# Tuning a minibinder against an archaeal Roadblock/LAMTOR2 protein

A phenylalanine near the end of the target chain offers its ring to several binder side chains at once. It belongs to a largely nonpolar, mostly helical site on an archaeal Roadblock/LAMTOR2 domain-containing protein, and the binder is a 70-residue minibinder with three helices. Every structure and outcome here is computed, and none is measured.

Target sequence: MPEDLAMIKKILEKIGLSVPSIKHCLLMDRTGLLIASYTKYIFKEIDIDATGAIIGAVFQAAEEEASTLQYNELEIQINEYDDGFRFAVSCGDAGVLSVITEKDVQIGLVRASMKKYAPYLTKLLKKIFNTSNAKAMDDLKDLFSSDFESFL

Starting binder: SVPEEAEIAIIAANIAMYLARGEPSLFRAAEKQKNRIKELLKNGAPDEEIREAIKEAGRVIIKVVDELQQ

Predicted starting complex, target first:
């Protein structure tokens, strides 16, 4: 488990560094519960957990909208604001990947980075949650039963 | 580094919250530990204070998991 969690963190960092205008990368479950995030600046006014919950709900609604419009699966959701963009893509049944950017951004580069990395995040989430909840529970106990500081 | 350890502990606390999503008191116990570590990182707390928060999070998360398994 520690290696998988470190890999999630590393992948979010790679996404964030892949495009200069990216401010935040968020990985959440399908209910909008934040799993992990990467932020370029520590002094943020945004509540990242609450933001994740909202993004999850909006993405769920956008997926339902696609069915209502008689489209196939939603590939990417893009919200354009006066001062930035927010992107979201599916990580399968396990989660949602989202990216928040400055306004001055090449949208195609963010889309390409998210498309590149979302499958890896999907695999990691499946590995963590694909087995029974019992395994995930045992893995959490094992993580904190070892000397956590000596591993990292 | 201690900041990296803290980030891994936050992710682990989020997983504990996911597992405890049907048990509000256990969910809140894990959430409290996550928020404590996040606050310490935000405020630039000394490494020793962050280490103590990680240890406390570990104790709470083990207890949360034990109760979920009963």
């Amino acid at each position: 488990m520690p290696e998988d969690l470190a890999m999630i963190k590393k992948i979010l960092e790679k996404i964030g560094l892949s495009v200069p205008s990216i401010k935040h990368c968020l990985l959440m479950d399908r209910t909008g519960l934040l799993i992990a995030s990467y932020t370029k600046y520590i002094f943020k006014e945004i509540d990242i957990d609450a933001t994740g919950a909202i993004i999850g709900a909006v993405f769920q609604a956008a997926e339902e909208e696609a069915s209502t419009l008689q489209y196939n699966e939603l590939e990417i959701q893009i919200n354009e604001y006066d001062d930035g963009f927010r992107f979201a893509v599916s990580c399968g049944d396990a989660g949602v990947l989202s990216v928040i950017t400055e306004k001055d951004v090449q949208i195609g580069l963010v889309r390409a980075s998210m498309k590149k990395y979302a499958p890896y995040l999907t695999k990691l989430l499946k590995k963590i949650f694909n087995t029974s909840n019992a395994k995930a529970m045992d893995d959490l106990k094992d993580l904190f039963s070892s000397d956590f500081e000596s591993f990292l | 580094s201690v900041p990296e350890e803290a980030e891994i502990a936050i992710i682990a606390a989020n997983i504990a919250m996911y597992l405890a999503r049907g048990e509000p008191s256990l969910f809140r116990a894990a959430e409290k530990q996550k928020n404590r570590i996040k606050e310490l990182l935000k405020n630039g707390a000394p490494d020793e204070e962050i280490r103590e928060a990680i240890k406390e999070a570990g104790r709470v998360i083990i207890k949360v998991v034990d109760e979920l398994q009963q």

That phenylalanine is the target's Phe148. Binder helices 1 and 3 cover it and the neighboring Leu140 and Phe144, while helix 2 reaches the target's Leu33 and Asp49. Each trial swaps binder residues in the working design, meaning the best one so far, and is judged against it.

## Trial 1

What happens when alanine 12 to valine is paired with leucine 19 to valine? The modelled interface deteriorates sharply.

Both sit in helix 1. Val12 keeps alanine's contact with target Phe144 and adds Leu143, but Val19 only grazes the surface where leucine packed against target Asn133, Ala136 and Met137. Crowding at 12, a gap at 19 or valine's poor fit to helices could each be responsible.

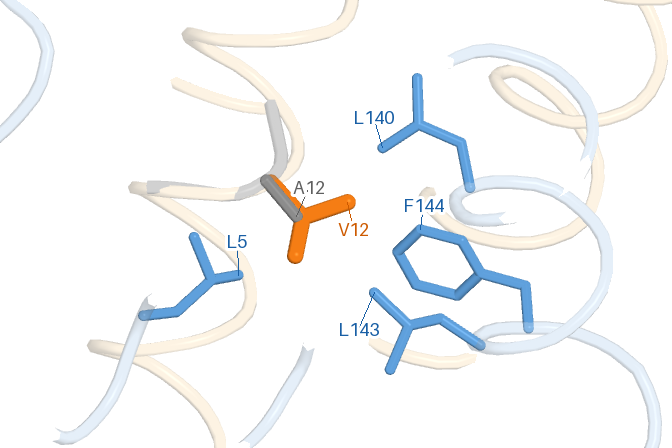
Alanine 12 to valine near target Leu143 and Phe144, with the old side chain gray, the new one orange and target residues blue. The close-ups each come from a single predicted structure, whose polar contacts are dashed; the text follows the consensus of the predictions, so the two can differ.

## Trial 2

How does isoleucine 11 to tyrosine fare? The predicted effect is strongly negative.

Ile11, in helix 1, nestles against target Leu5 and Ala36. With tyrosine, the model finds no reliable placement. A long ring with a polar tip may be too much for this nonpolar spot.

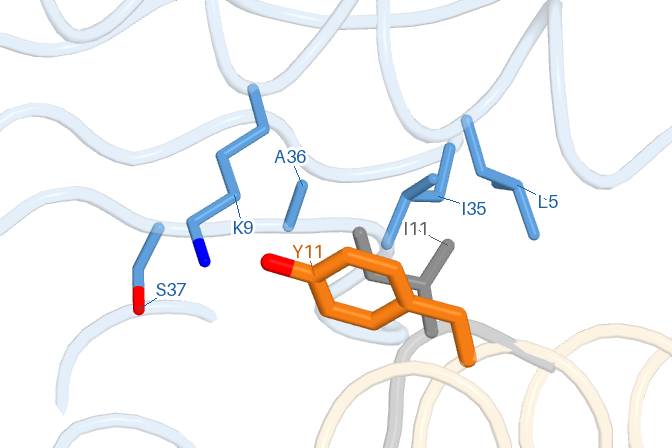
Isoleucine 11 to tyrosine near target Leu5, Ile35 and Ala36.

## Trial 3

What does lysine 42 to methionine do? The predicted effect is neutral.

This helix 2 lysine has no lasting contact with the target, and methionine merely brushes target Glu45. The position seems too peripheral to matter, and lysine stays.

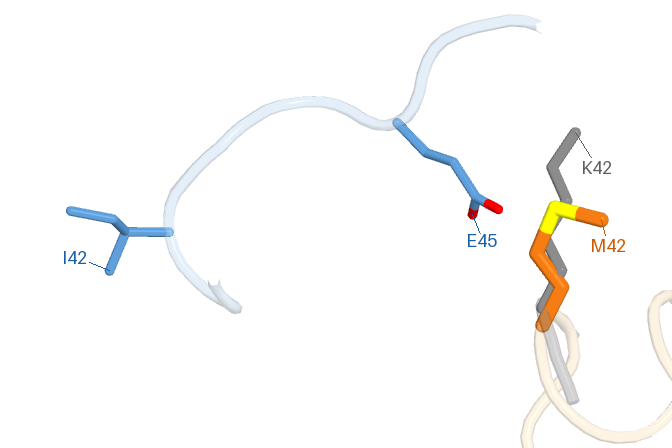
Lysine 42 to methionine near target Ile42 and Glu45.

## Trial 4

What follows from glutamate 5 to arginine? The modelled interface is essentially unchanged.

Early in helix 1, Glu5 lies against target Phe148, Glu149 and Leu152, its negative charge close to that of Glu149. Arginine removes this pairing of like charges but forms no salt bridge and loses Leu152. The repulsion probably costs little, and glutamate stays.

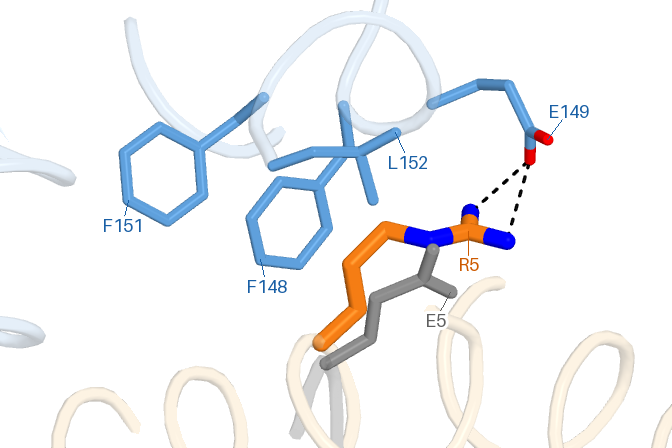
Glutamate 5 to arginine near target Phe148, Glu149 and Leu152.

## Trial 5

How do isoleucine 8 to lysine and alanine 9 to isoleucine work together? The pair is computed to be highly unfavorable.

In helix 1, Ile8 contacts target Leu5, Ala6 and Phe148, and Ala9 also meets Phe148. Neither replacement can be placed with confidence. Burying a charge at 8 or adding bulk at 9 could upset this nonpolar cluster, but the trial cannot separate them.

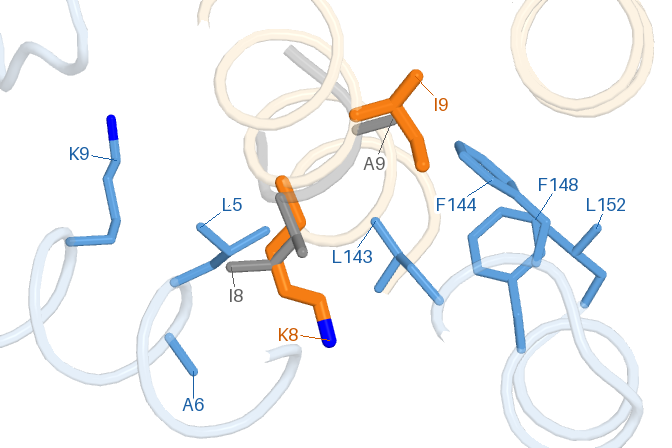
Isoleucine 8 to lysine and alanine 9 to isoleucine near target Leu5, Ala6 and Phe148.

## Trial 6

What comes of phenylalanine 27 to isoleucine with isoleucine 61 to glutamine? The predicted effect is negative.

In helix 2, Ile27 gives up the ring's contact with target Leu33. In helix 3, Gln61 keeps target Phe144 but loses Leu140, and it brings a polar amide to an oily surface. Either change could account for the decline.

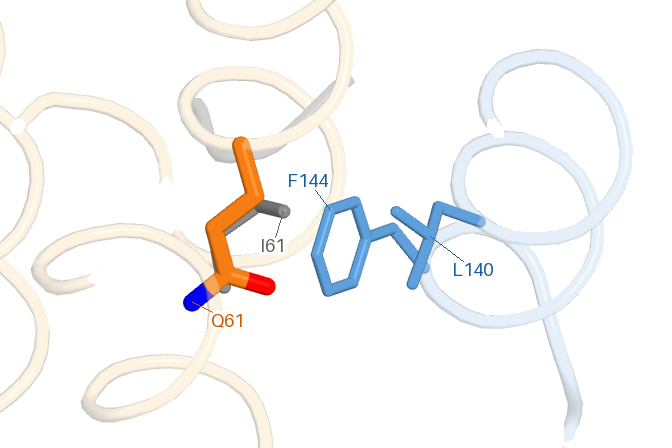
Isoleucine 61 to glutamine near target Leu140 and Phe144.

## Trial 7

What is the effect of glutamate 7 to aspartate? The modelled interface improves, and Asp7 enters the working design.

Both acids lie against target Lys9 from helix 1 and form a salt bridge with it. The shorter side chain may hold that pair with less flexibility, but the unchanged contacts do not explain the gain.

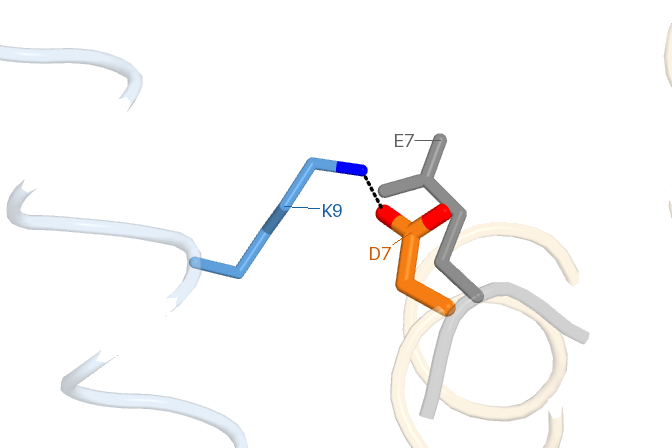
Glutamate 7 to aspartate beside target Lys9.

## Trial 8

How does the design respond to glutamate 5 to alanine? The swap is computed to be neutral.

Alanine still meets target Phe148 and Leu152, although binder Ile8 slips away from Leu152. As with arginine, losing the acid makes little difference, which suggests a tolerant position. Glu5 is retained.

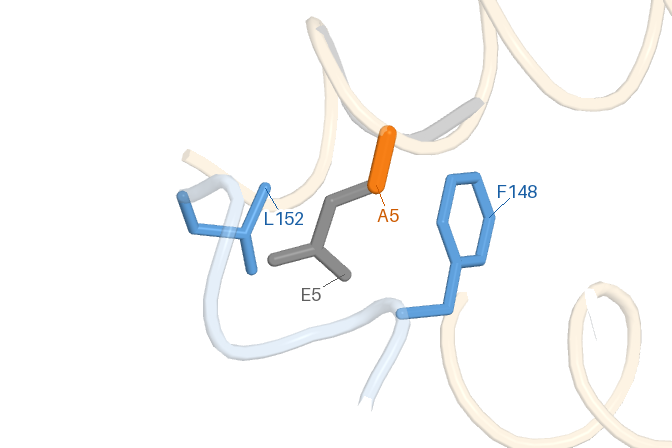
Glutamate 5 to alanine near target Phe148 and Leu152.

## Trial 9

What happens with glutamate 5 to glutamine plus alanine 12 to methionine? The predicted effect is heavily negative.

Gln5 keeps target Leu152 and loses Phe148. Where Ala12 touched target Phe144, methionine also reaches Leu5, Leu140, Leu143 and Phe148. Given the earlier tolerance at 5, Met12 is the likelier cause, though it is not tested alone. Its extra contacts may reflect crowding.

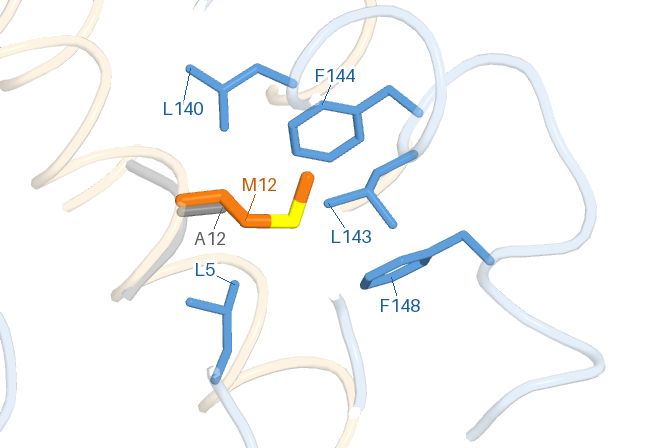
Alanine 12 to methionine among target Leu5, Leu140, Leu143, Phe144 and Phe148.

## Trial 10

Where does isoleucine 15 to phenylalanine lead? The modelled interface deteriorates severely.

From the middle of helix 1, Ile15 touches target Leu5, Phe129 and Leu140. The ring keeps Phe129 and Leu140 but trades Leu5 for Ile128. Both side chains are hydrophobic, so the problem is probably size or shape.

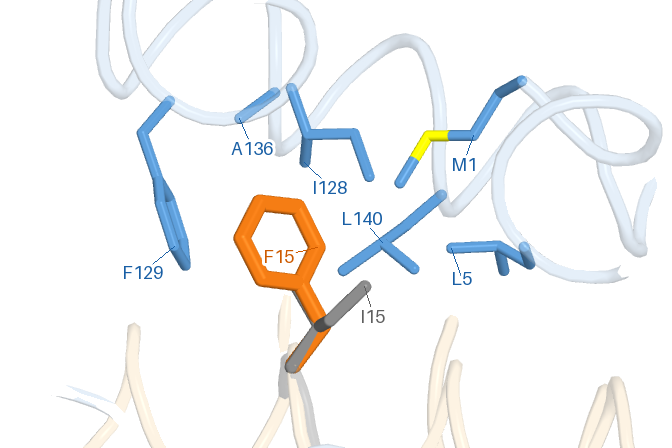
Isoleucine 15 to phenylalanine among target Leu5, Ile128, Phe129 and Leu140.

## Trial 11

What results from leucine 19 to tryptophan with lysine 38 to tyrosine? The predicted effect is about nil, and neither swap is kept.

Trp19 retains target Ala136 and Met137 and exchanges Asn133 for Leu140. In helix 2, Tyr38 loses lysine's salt bridge to target Asp49 and only skims Ile48. Position 19 evidently has room for a large ring, though a gain at one site could mask a loss at the other.

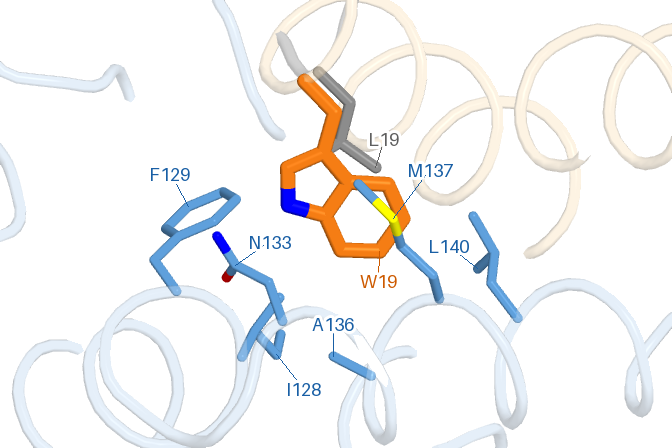
Leucine 19 to tryptophan near target Asn133, Ala136, Met137 and Leu140.

## Trial 12

How do lysine 38 to leucine and isoleucine 54 to phenylalanine fare? Together they are computed to make little difference, so neither is adopted.

Leu38 drops the salt bridge to target Asp49 and finds no stable partner. In helix 3, Phe54 rests on target Phe148 as isoleucine did. The bridge from 38 again looks dispensable, perhaps because binder Lys34 also pairs with Asp49.

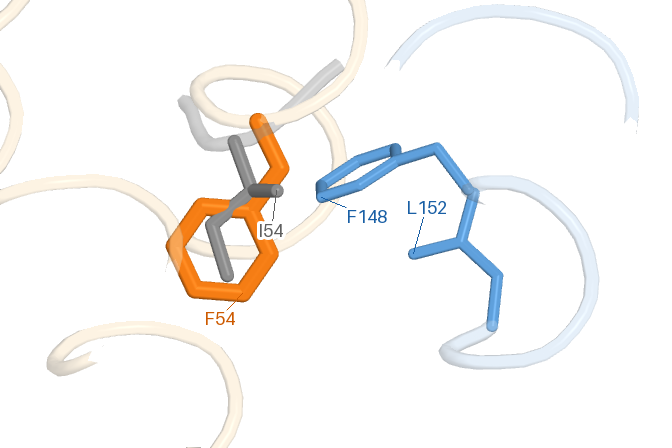
Isoleucine 54 to phenylalanine near target Phe148 and Leu152.

## Trial 13

What does alanine 12 to proline bring? The swap is computed to be unfavorable.

Proline adds target Leu143 and Phe148 to alanine's contact with Phe144. Nearby, binder Glu5 leaves target Phe148 and Leu152, and binder Ile8 leaves target Leu5. Proline lacks a backbone hydrogen-bond donor and may distort helix 1. Like valine and methionine, it is also bulkier than alanine in what looks like a tight space.

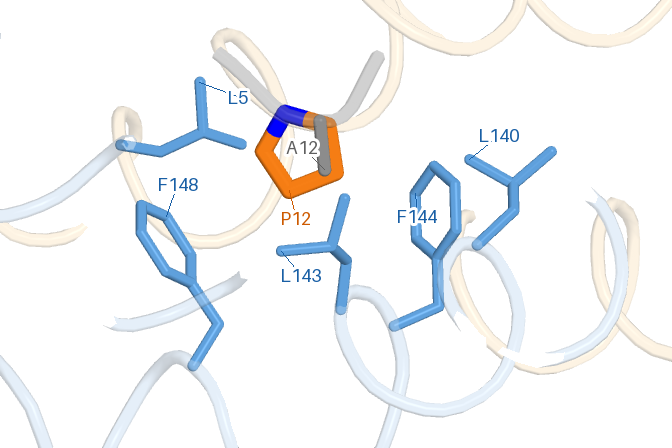
Alanine 12 to proline near target Leu143, Phe144 and Phe148.

## Trial 14

What changes with leucine 68 to phenylalanine? The modelled interface deteriorates.

Near the end of helix 3, either residue lies on target Met137, so the ring gains no new partner. Binder Ile61 and Val65 both lose target Leu140. The added bulk may nudge the helix, but these shifts do not settle the cause.

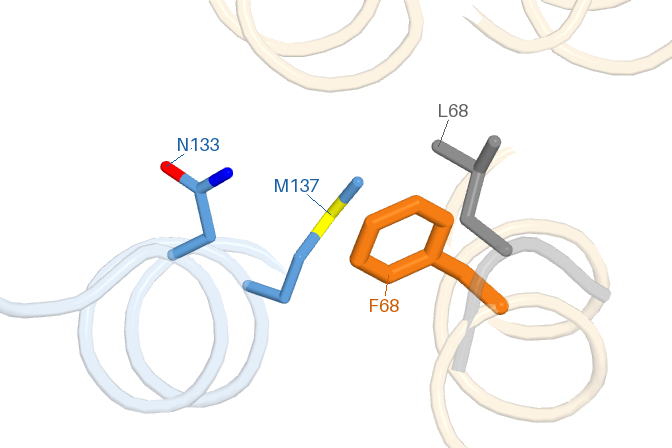
Leucine 68 to phenylalanine near target Asn133 and Met137.

## Trial 15

What is the outcome of leucine 19 to phenylalanine with valine 65 to leucine? The predicted effect is positive, and both swaps join the working design.

Phe19 keeps target Asn133, Ala136 and Met137 while extending to Phe129 and Leu140. In helix 3, Leu65 meets target Met137, Leu140 and Lys141, just as valine did, and leucine generally suits a helix better. The pair plausibly fills this nonpolar patch more completely, though neither can be credited alone. Binder Ile61 loses target Leu140 here too, so that contact appears expendable.

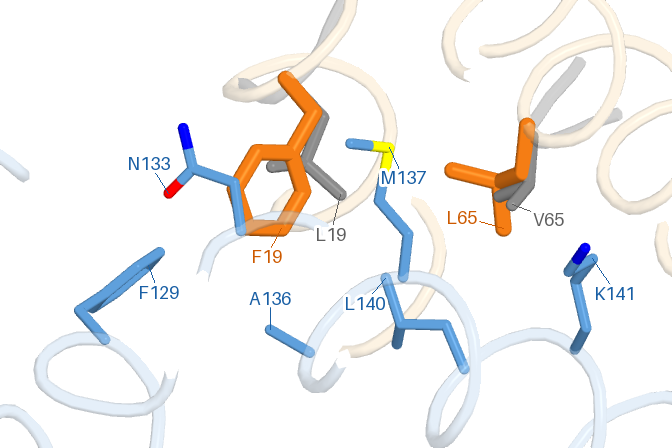
Leucine 19 to phenylalanine and valine 65 to leucine near target Phe129, Met137, Leu140 and Lys141.

## Trial 16

How do lysine 34 to arginine and lysine 38 to arginine perform? The pair is computed to be favorable, and both are carried forward.

These helix 2 positions form salt bridges with target Asp49 before and after. Arginine's flat guanidinium group offers more ways to hydrogen-bond to a carboxylate, which may help. The contacts themselves show no difference, and because 38 earlier gave up its charge without evident cost, the gain need not be shared equally.

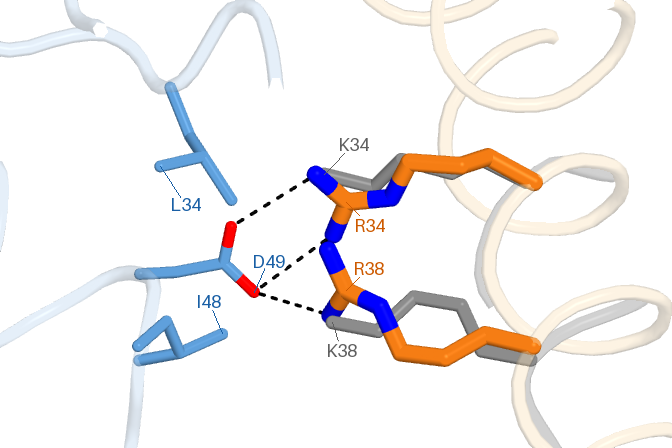
Lysine 34 to arginine and lysine 38 to arginine near target Leu34, Ile48 and Asp49.

## Trial 17

What follows from phenylalanine 19 to glutamine? The predicted effect is negative.

Glutamine makes only glancing contact with target Asn133 and abandons Phe129, Ala136, Met137 and Leu140. A new hydrogen bond from binder Asn14 to the backbone of target Leu34 does not compensate. Together with the valine and tryptophan variants, this suggests that 19 needs nonpolar bulk.

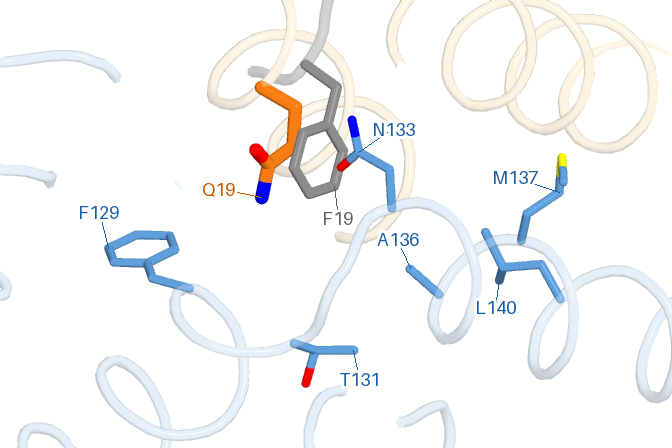
Phenylalanine 19 to glutamine near target Phe129, Asn133, Met137 and Leu140.

## Trial 18

What does phenylalanine 27 to methionine do? The modelled interface holds about level, and Phe27 stays.

Methionine only brushes target Leu33, where the ring sat firmly. That contact seems to contribute little, which points toward Gln61 as the cause of the decline in trial 6, without proving it.

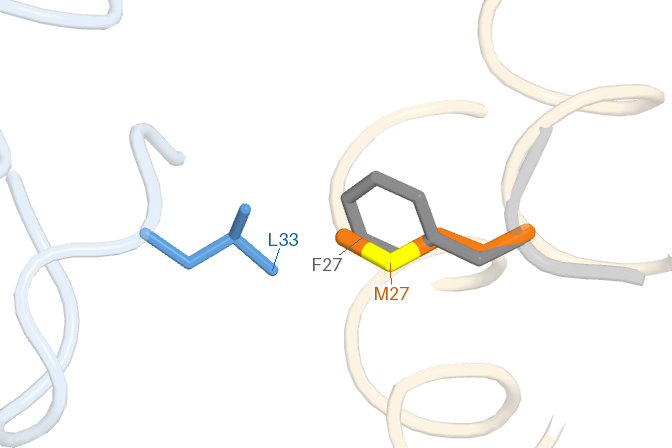
Phenylalanine 27 to methionine beside target Leu33.

## The resulting design

The best design is the one from trial 16, carrying Asp7, Phe19, Arg34, Arg38 and Leu65. Its interface is predicted with confidence and is computed to be far more favorable than the starting one.

Final binder: SVPEEADIAIIAANIAMYFARGEPSLFRAAEKQRNRIRELLKNGAPDEEIREAIKEAGRVIIKVLDELQQ

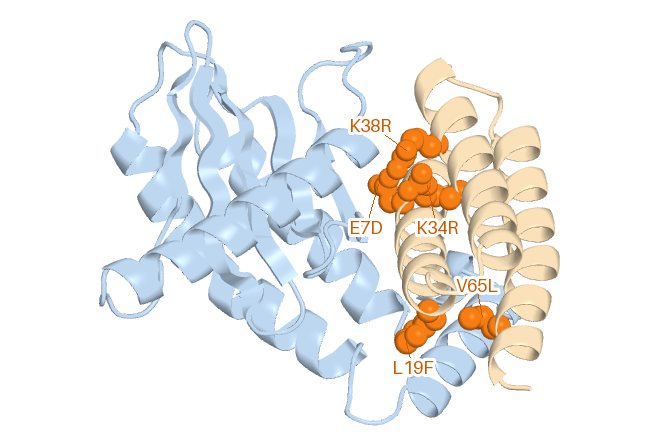
The whole final complex, with the target pale blue, the binder pale orange and side chains that differ from the start as orange spheres.

## What this target wants

The predictions favor a closely fitted nonpolar face on binder helix 1. That means isoleucine at 8, 11 and 15 around target Leu5, and small alanines at 9 and 12 against target Phe148 and Phe144, although 8 and 9 are tested only together. Position 19 has more room, and the best design puts phenylalanine there, with leucine at 65, over target Met137 and Leu140. On helix 3, the models also favor leucine at 68 and probably a nonpolar residue at 61.

Around this core, they favor aspartate at binder 7 for target Lys9 and arginines at binder 34 and 38 for target Asp49. Binder Asn14 hydrogen-bonds to the backbone of target Ile35, and binder Asp66 and Gln69 engage target Lys141, but no trial tests these residues. Binder positions 5, 27, 42 and 54 appear more forgiving.

The predictions weigh against aromatic rings at 11, 15 and 68, against extra bulk or proline at 12, and against glutamine or, less certainly, valine at 19. They favor added bulk only where the target leaves room, since a side chain can touch more of this surface and still give a poorer modelled interface.